# Side-chain swaps in a minibinder for the exodeoxyribonuclease 7 small subunit

The target is the exodeoxyribonuclease 7 small subunit from Alphaproteobacteria.

Target sequence: MSETKRPEVASLSFEDALAELEQIVRGLESGQQKLEDAISAYERGAALRRHCEAKLAEAEARVAAIVEQADGGLGLRPLE

Starting binder sequence: MEELVEKPEREPDDVTPEDLAEFIRAGRESPEGLRYILLFIKMGRRSPKLRRLLRAVFGDDVSFPQ

Predicted starting complex, target first:
């Protein structure tokens, strides 16, 4: 299999990042990880959470523009 | 013409941009809110109207398989 795609956190979509974050949280909640693995998972989880929050900030800005368009008719590009 | 829906919580088919804005803001304030947003997206893609709104908001970074 081609493994040239290594998903760095920064390259993940919102959906993929959140799915991985949920998997990390589940693993941490189990309490079955070695300390080193738990620390690494925690650090990646924190990065994933920041990434998801950045994606949400972008989404919030876009939905605010859509709401403003409905109110004032500003030129958000039409979706066809 | 009726007022735009002011209710934040409607069926998925009738979710307004304002409802979505409040939902995203709430999700940003809580780690558990991220999970609710993903669940909302999964439910919303059942509706063609809400799916179009979600795509406009999240761009091509969100997959909508169906």
């Amino acid at each position: 299999m081609s493994e040239t795609k290594r998903p760095e956190v920064a390259s993940l979509s919102f959906e993929d990042a959140l799915a991985e974050l949920e998997q990390i949280v589940r693993g941490l909640e189990s309490g079955q990880q070695k300390l080193e693995d738990a620390i690494s998972a925690y650090e990646r989880g924190a990065a994933l959470r920041r990434h998801c929050e950045a994606k949400l900030a972008e989404a919030e800005a876009r939905v605010a523009a859509i709401v403003e368009q409905a109110d004032g008719g500003l030129g958000l590009r039409p979706l066809e | 013409m009726e007022e735009l829906v002011e209710k934040p919580e409607r069926e998925p088919d009738d979710v307004t941009p304002e409802d979505l804005a409040e939902f995203i803001r709430a999700g940003r304030e809580s780690p558990e809110g991220l999970r609710y947003i993903l669940l909302f997206i999964k439910m919303g893609r059942r509706s063609p109207k809400l799916r179009r709104l979600l795509r406009a908001v999240f761009g091509d970074d969100v997959s909508f398989p169906q």

Nothing here was measured; all structures and binding effects are computational predictions.

## Trial 1: P31Y

With P31Y, the binder is predicted to bind the target more tightly. Pro31, in binder helix 3, only grazes target Arg49, whereas tyrosine lies against target Leu21 and Val25. Its broad ring probably helps by covering these nonpolar side chains. Elsewhere, binder Asp61 gains a hydrogen bond to the target's Phe14 backbone, and binder Leu34 loses contact with target Cys52. This variant becomes the parent, the design on which further swaps are made.

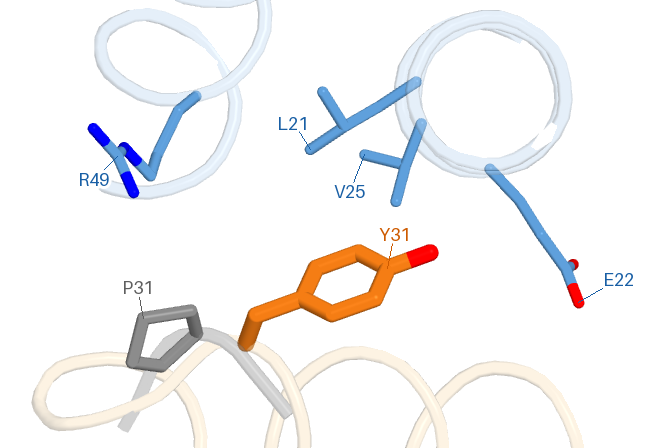
P31Y, with the old side chain in gray, the new one in orange, and target Leu21, Glu22, Val25 and Arg49 in blue. Each close-up shows one of several predicted models, with close polar atoms joined by dashes; the text counts only contacts that most of the models share.

## Trial 2: R28K

The binder bearing R28K is predicted to engage the target about as tightly as the parent does. Arg28, in helix 2, rests against target Glu53, Leu56 and Ala57 and forms salt bridges with Glu53 and Glu60. Lysine keeps only the Leu56 contact and the Glu60 bridge, which may be enough here. The parent retains arginine.

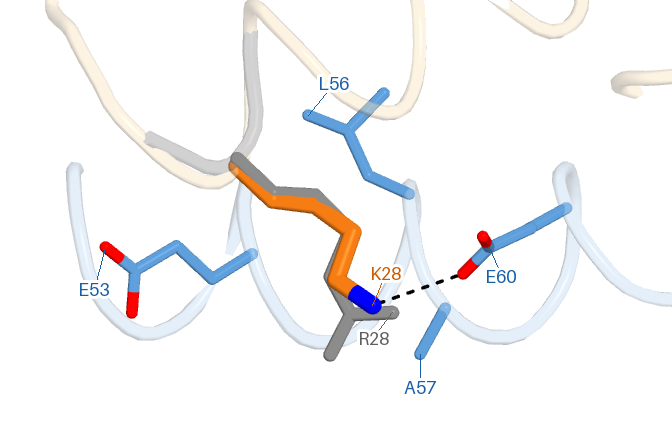
R28K beside target Glu53, Leu56, Ala57 and Glu60.

## Trial 3: D60Y

The thing to know about D60Y is that it leaves the predicted interaction essentially unchanged. The binder's loop residue Asp60 only brushes target Ser13, and tyrosine finds no lasting partner. The swap is dropped.

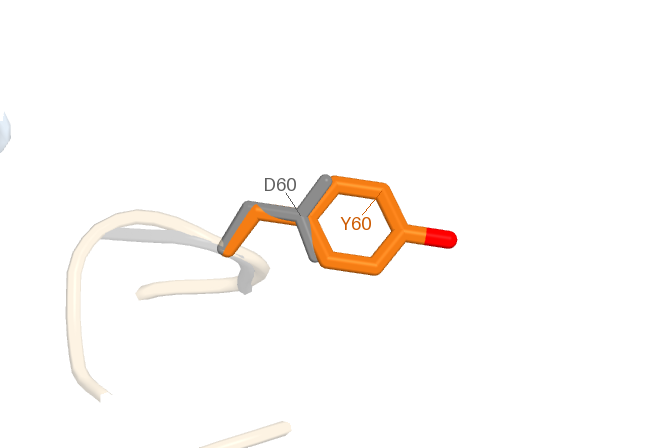
D60Y, with no target residue close enough to draw.

## Trial 4: L38K and D61E

With L38K and D61E together, modelled binding is tighter. In helix 3, Leu38 touches target Leu18 and Ala19; lysine instead lies along target Glu22 and pairs with its negative charge. In the loop, Glu61 preserves aspartate's salt bridge to target Lys55 and its side-chain hydrogen bond to the Phe14 backbone, but loses the Ser13 contact and the backbone-to-backbone bond with Phe14. Binder Leu34 also regains target Cys52.

The new charge pair may contribute, but neither swap is tested alone. Both are carried forward.

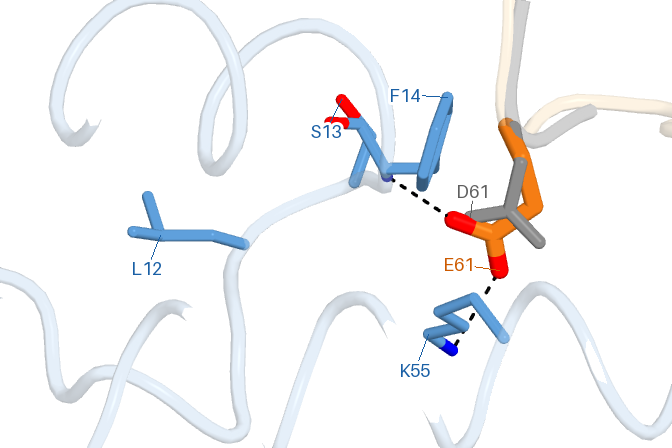
D61E beside target Leu12, Ser13, Phe14 and Lys55.

## Trial 5: I37L

The binder bearing I37L is expected to hold the target about as tightly as the parent does. Either side chain at this helix 3 position meets target Phe14 and Leu56, suggesting that the nonpolar patch tolerates both branching patterns. Binder Ser63 gains a hydrogen bond to target Glu15, while binder Ile24 loses target Val63. The parent stays as it is.

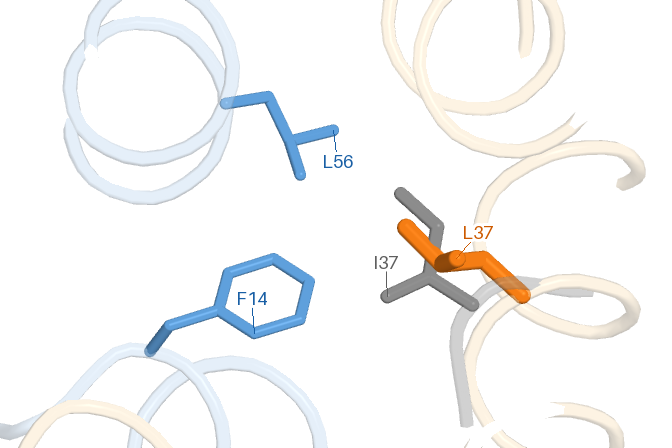
I37L beside target Phe14 and Leu56.

## Trial 6: V15I

The point about V15I is that it hardly alters computed binding. Neither valine nor isoleucine in this binder loop stays in contact with the target, so the extra carbon presumably adds nothing to the interface. Valine remains.

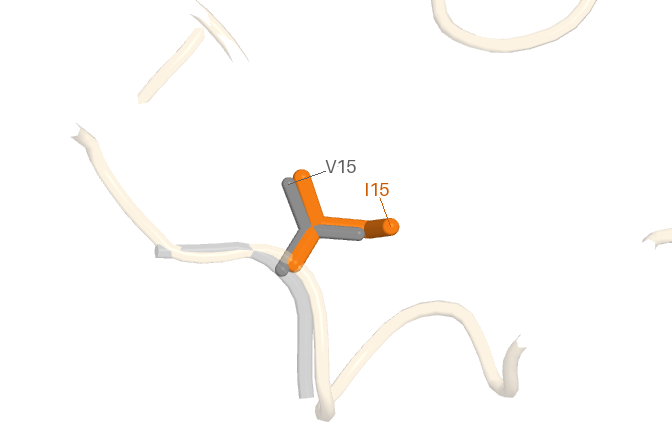
V15I, with no target residue within drawing range.

## Trial 7: L20R

With L20R, the binder is predicted to bind far more loosely. Leu20, in helix 2, sits against target Val63. The arginine variant cannot be placed reliably on the target, so its contacts are unknown. A likely explanation is the cost of forcing a long, charged side chain into a nonpolar contact. The parent keeps leucine.

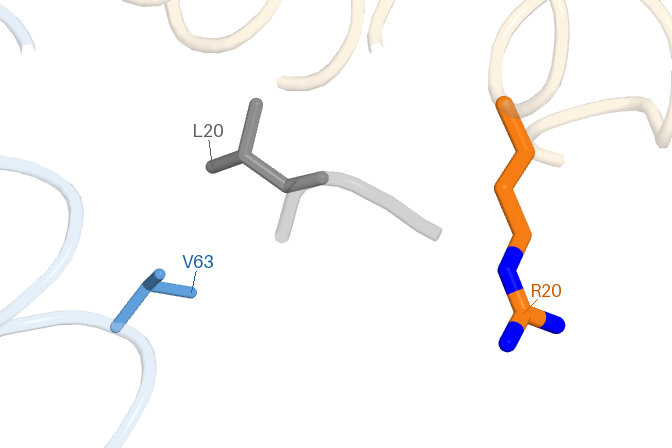
L20R beside target Val63, with the variant laid onto the parent's pose.

## Trial 8: R52E

The binder bearing R52E has about the same predicted affinity as the parent. This charge reversal falls in helix 4, at a position where neither residue makes a sustained target contact. The salt bridge from binder Arg45 to target Glu15 disappears without evident cost. The swap is not adopted.

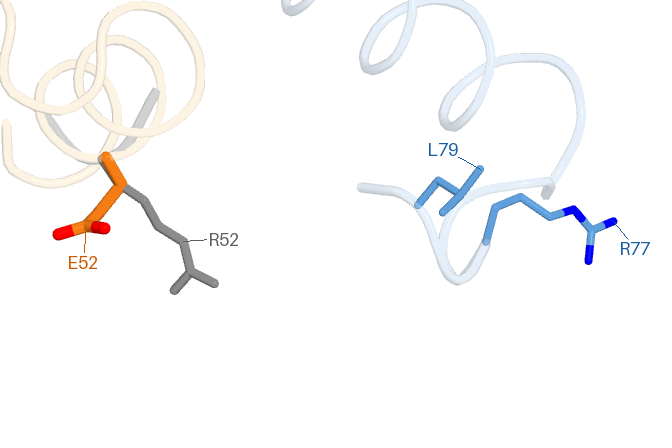
R52E with target Arg77 and Leu79.

## Trial 9: D19E, R35M and F40L

The thing to know about D19E, R35M and F40L is that together they strengthen the predicted interaction. Arg35, in helix 3, only skims target Glu22, whereas methionine settles against both Leu18 and Glu22. Binder positions 19 (helix 2) and 40 (helix 3) have no lasting target contact before or after.

A flexible, nonpolar chain covering target Leu18 is a plausible explanation, although the effects of the swaps cannot be separated. All three enter the parent.

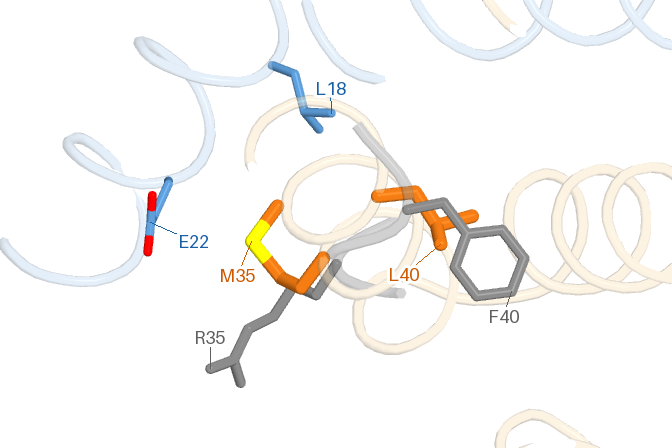
R35M and F40L with target Leu18 and Glu22.

## Trial 10: K38E, A56I and V62T

With K38E, A56I and V62T, modelled binding is much like the parent's. Binder Glu38 still touches target Leu18, but the salt bridge to Glu22 gives way to neighboring negative charges. In helix 4, Ala56 only grazes target Arg62 and Ile66, while the larger isoleucine rests on Ile66. Loop position 62 brushes target Glu15 either way, and binder Ser63 gains a hydrogen bond to that glutamate.

The gains may offset the lost bridge, or the bridge may matter little. None of these swaps is kept.

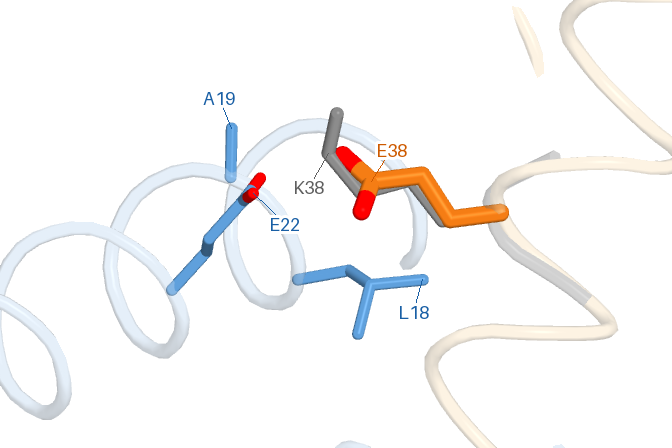
K38E beside target Leu18, Ala19 and Glu22.

## Trial 11: F64L

The binder bearing F64L is predicted to engage the target more tightly than the parent does. Neither residue at this loop position keeps contact with the target, but neighboring Ser63 gains a hydrogen bond to target Glu15. That bond also appears in trials 5 and 10 without a net benefit, so the contacts do not fully explain the gain. Leu64 is carried forward.

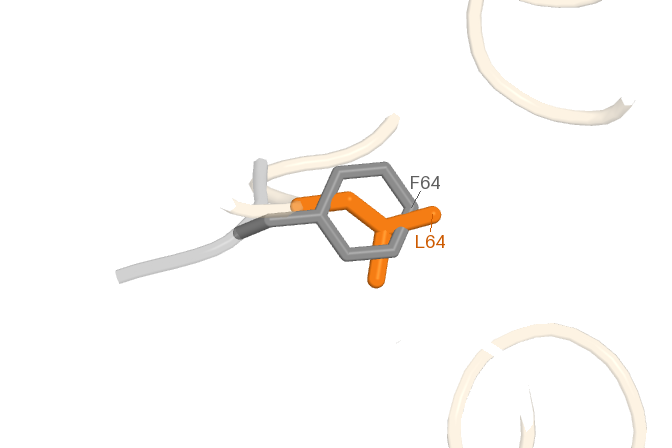
F64L, with no target residue near enough to show.

## Trial 12: E6R

The point about E6R is that it leaves computed binding about where it was. Neither glutamate nor arginine at this helix 1 position engages the target steadily, which probably explains why the charge matters little. The parent keeps Glu6.

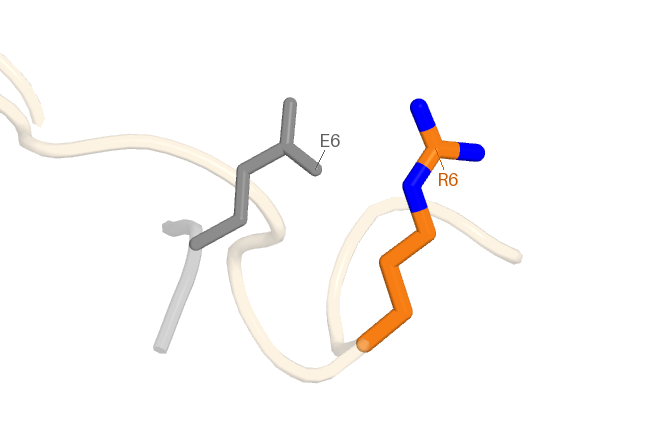
E6R, with the parent laid onto the new pose and no target residue close enough to draw.

## Trial 13: E11A and S63P

With E11A and S63P, predicted binding is looser. Binder loop position 11 has no lasting target contact in either form. Ser63, also in a loop, hydrogen-bonds to target Glu15 through both backbone and side chain, whereas proline scarcely reaches it. Binder Glu61 also stops resting on target Phe14.

Proline has neither a backbone NH nor a hydroxyl, making S63P the likelier cause, though it is not tested alone. Both swaps are discarded.

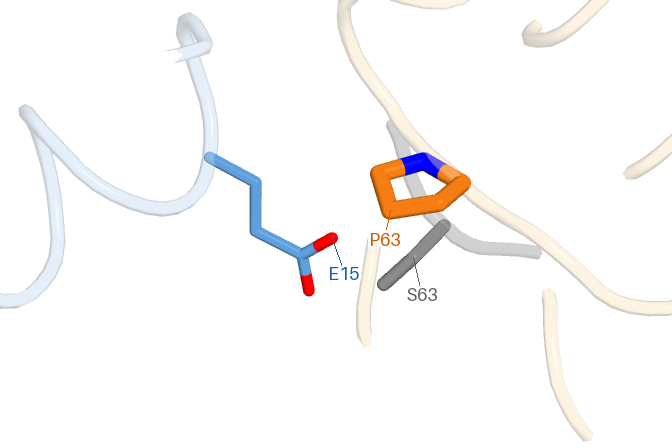
S63P beside target Glu15.

## Trial 14: P8A, Y36A and I37L

The binder bearing P8A, Y36A and I37L is expected to hold the target more tightly than the parent does. Positions 8 (helix 1) and 36 (helix 3) have no regular target partner before or after. Leu37 keeps isoleucine's contact with target Phe14 but loses Leu56. Binder Val57 gains a backbone hydrogen bond to target Arg62, and binder Glu61 no longer sits near the like charge of target Glu58.

I37L alone made little difference in an earlier parent, so the combination may act indirectly, by adjusting how the binder sits. All three swaps are kept.

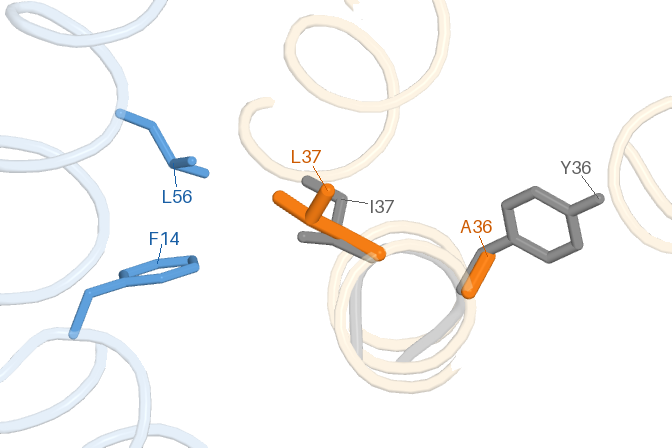
I37L and Y36A with target Phe14 and Leu56.

## Trial 15: L34V, M35Y and V62N

The thing to know about L34V, M35Y and V62N is that together they greatly weaken the predicted interaction. In helix 3, Leu34 reaches target Phe14 and Leu18, but the shorter valine reaches only Leu18. Tyr35 loses methionine's hold on target Leu18 and Glu22. Loop position 62 merely trades a glancing contact with target Glu15 for one with Ser13. Binder Tyr31 also leaves target Leu21 and Val25, and binder Glu61 loses its hydrogen bond to the target's Phe14 backbone.

Disrupted packing along helix 3 is the probable cause, though no single swap can be blamed. The parent is retained.

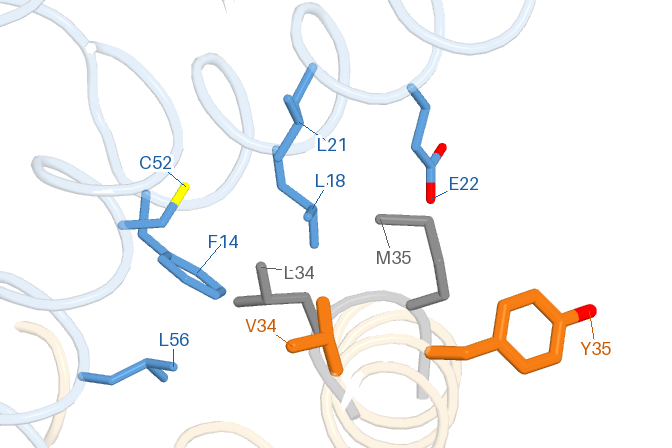
L34V and M35Y with target Phe14, Leu18, Leu21, Glu22, Cys52 and Leu56.

## Trial 16: S63D

With S63D, modelled binding roughly matches the parent's. Aspartate in this loop loses serine's side-chain hydrogen bond to target Glu15 but keeps the backbone one. Taken with the proline variant, this suggests that the backbone bond matters more. Serine stays.

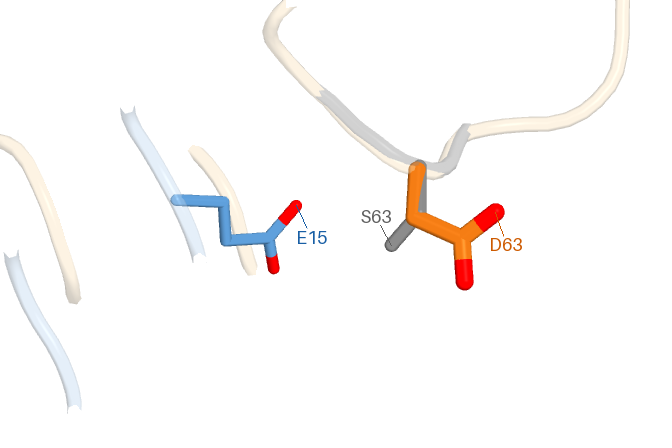
S63D beside target Glu15.

## What the target wants from a binder

The best design is the variant from trial 14, predicted to bind far more tightly than the starting binder, with a confidently modelled interface. It carries P8A, D19E, P31Y, R35M, Y36A, I37L, L38K, F40L, D61E and F64L.

Final binder sequence: MEELVEKAEREPDDVTPEELAEFIRAGRESYEGLMALKLLIKMGRRSPKLRRLLRAVFGDEVSLPQ

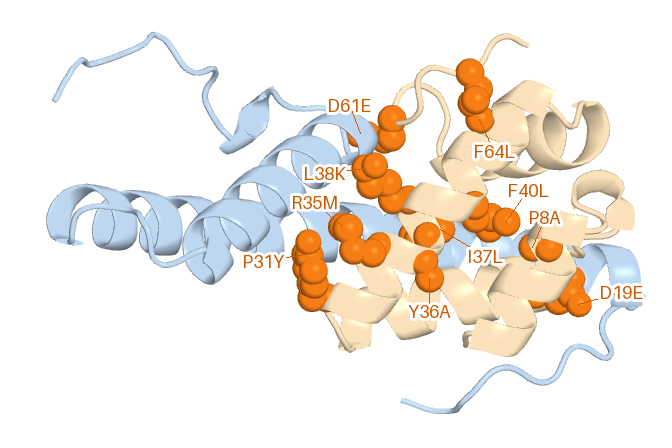
The whole final complex, with the target in pale blue, the binder in pale orange and side chains that differ from the start as orange spheres.

The predictions favor a broad nonpolar face. Binder Pro17, Leu20, Ala21, Ile24, Val57 and Phe58 together cover target Leu56, Ala59, Val63 and Ile66. Along helix 3, an aromatic Tyr31 and nonpolar Leu34, Met35, Leu37 and Ile41 cover target Phe14, Leu18, Leu21 and Val25.

Complementary charges accompany this face: binder Arg28 pairs with target Glu53 and Glu60, Lys38 with target Glu22, Arg45 with target Glu15, and Glu61 with target Lys55. Several of these bridges seem individually dispensable. At binder position 63, the predictions favor a residue whose backbone can hydrogen-bond to target Glu15.

They disfavor arginine at binder position 20 and, on the evidence of combined swaps, proline at 63 and valine at 34 paired with tyrosine at 35.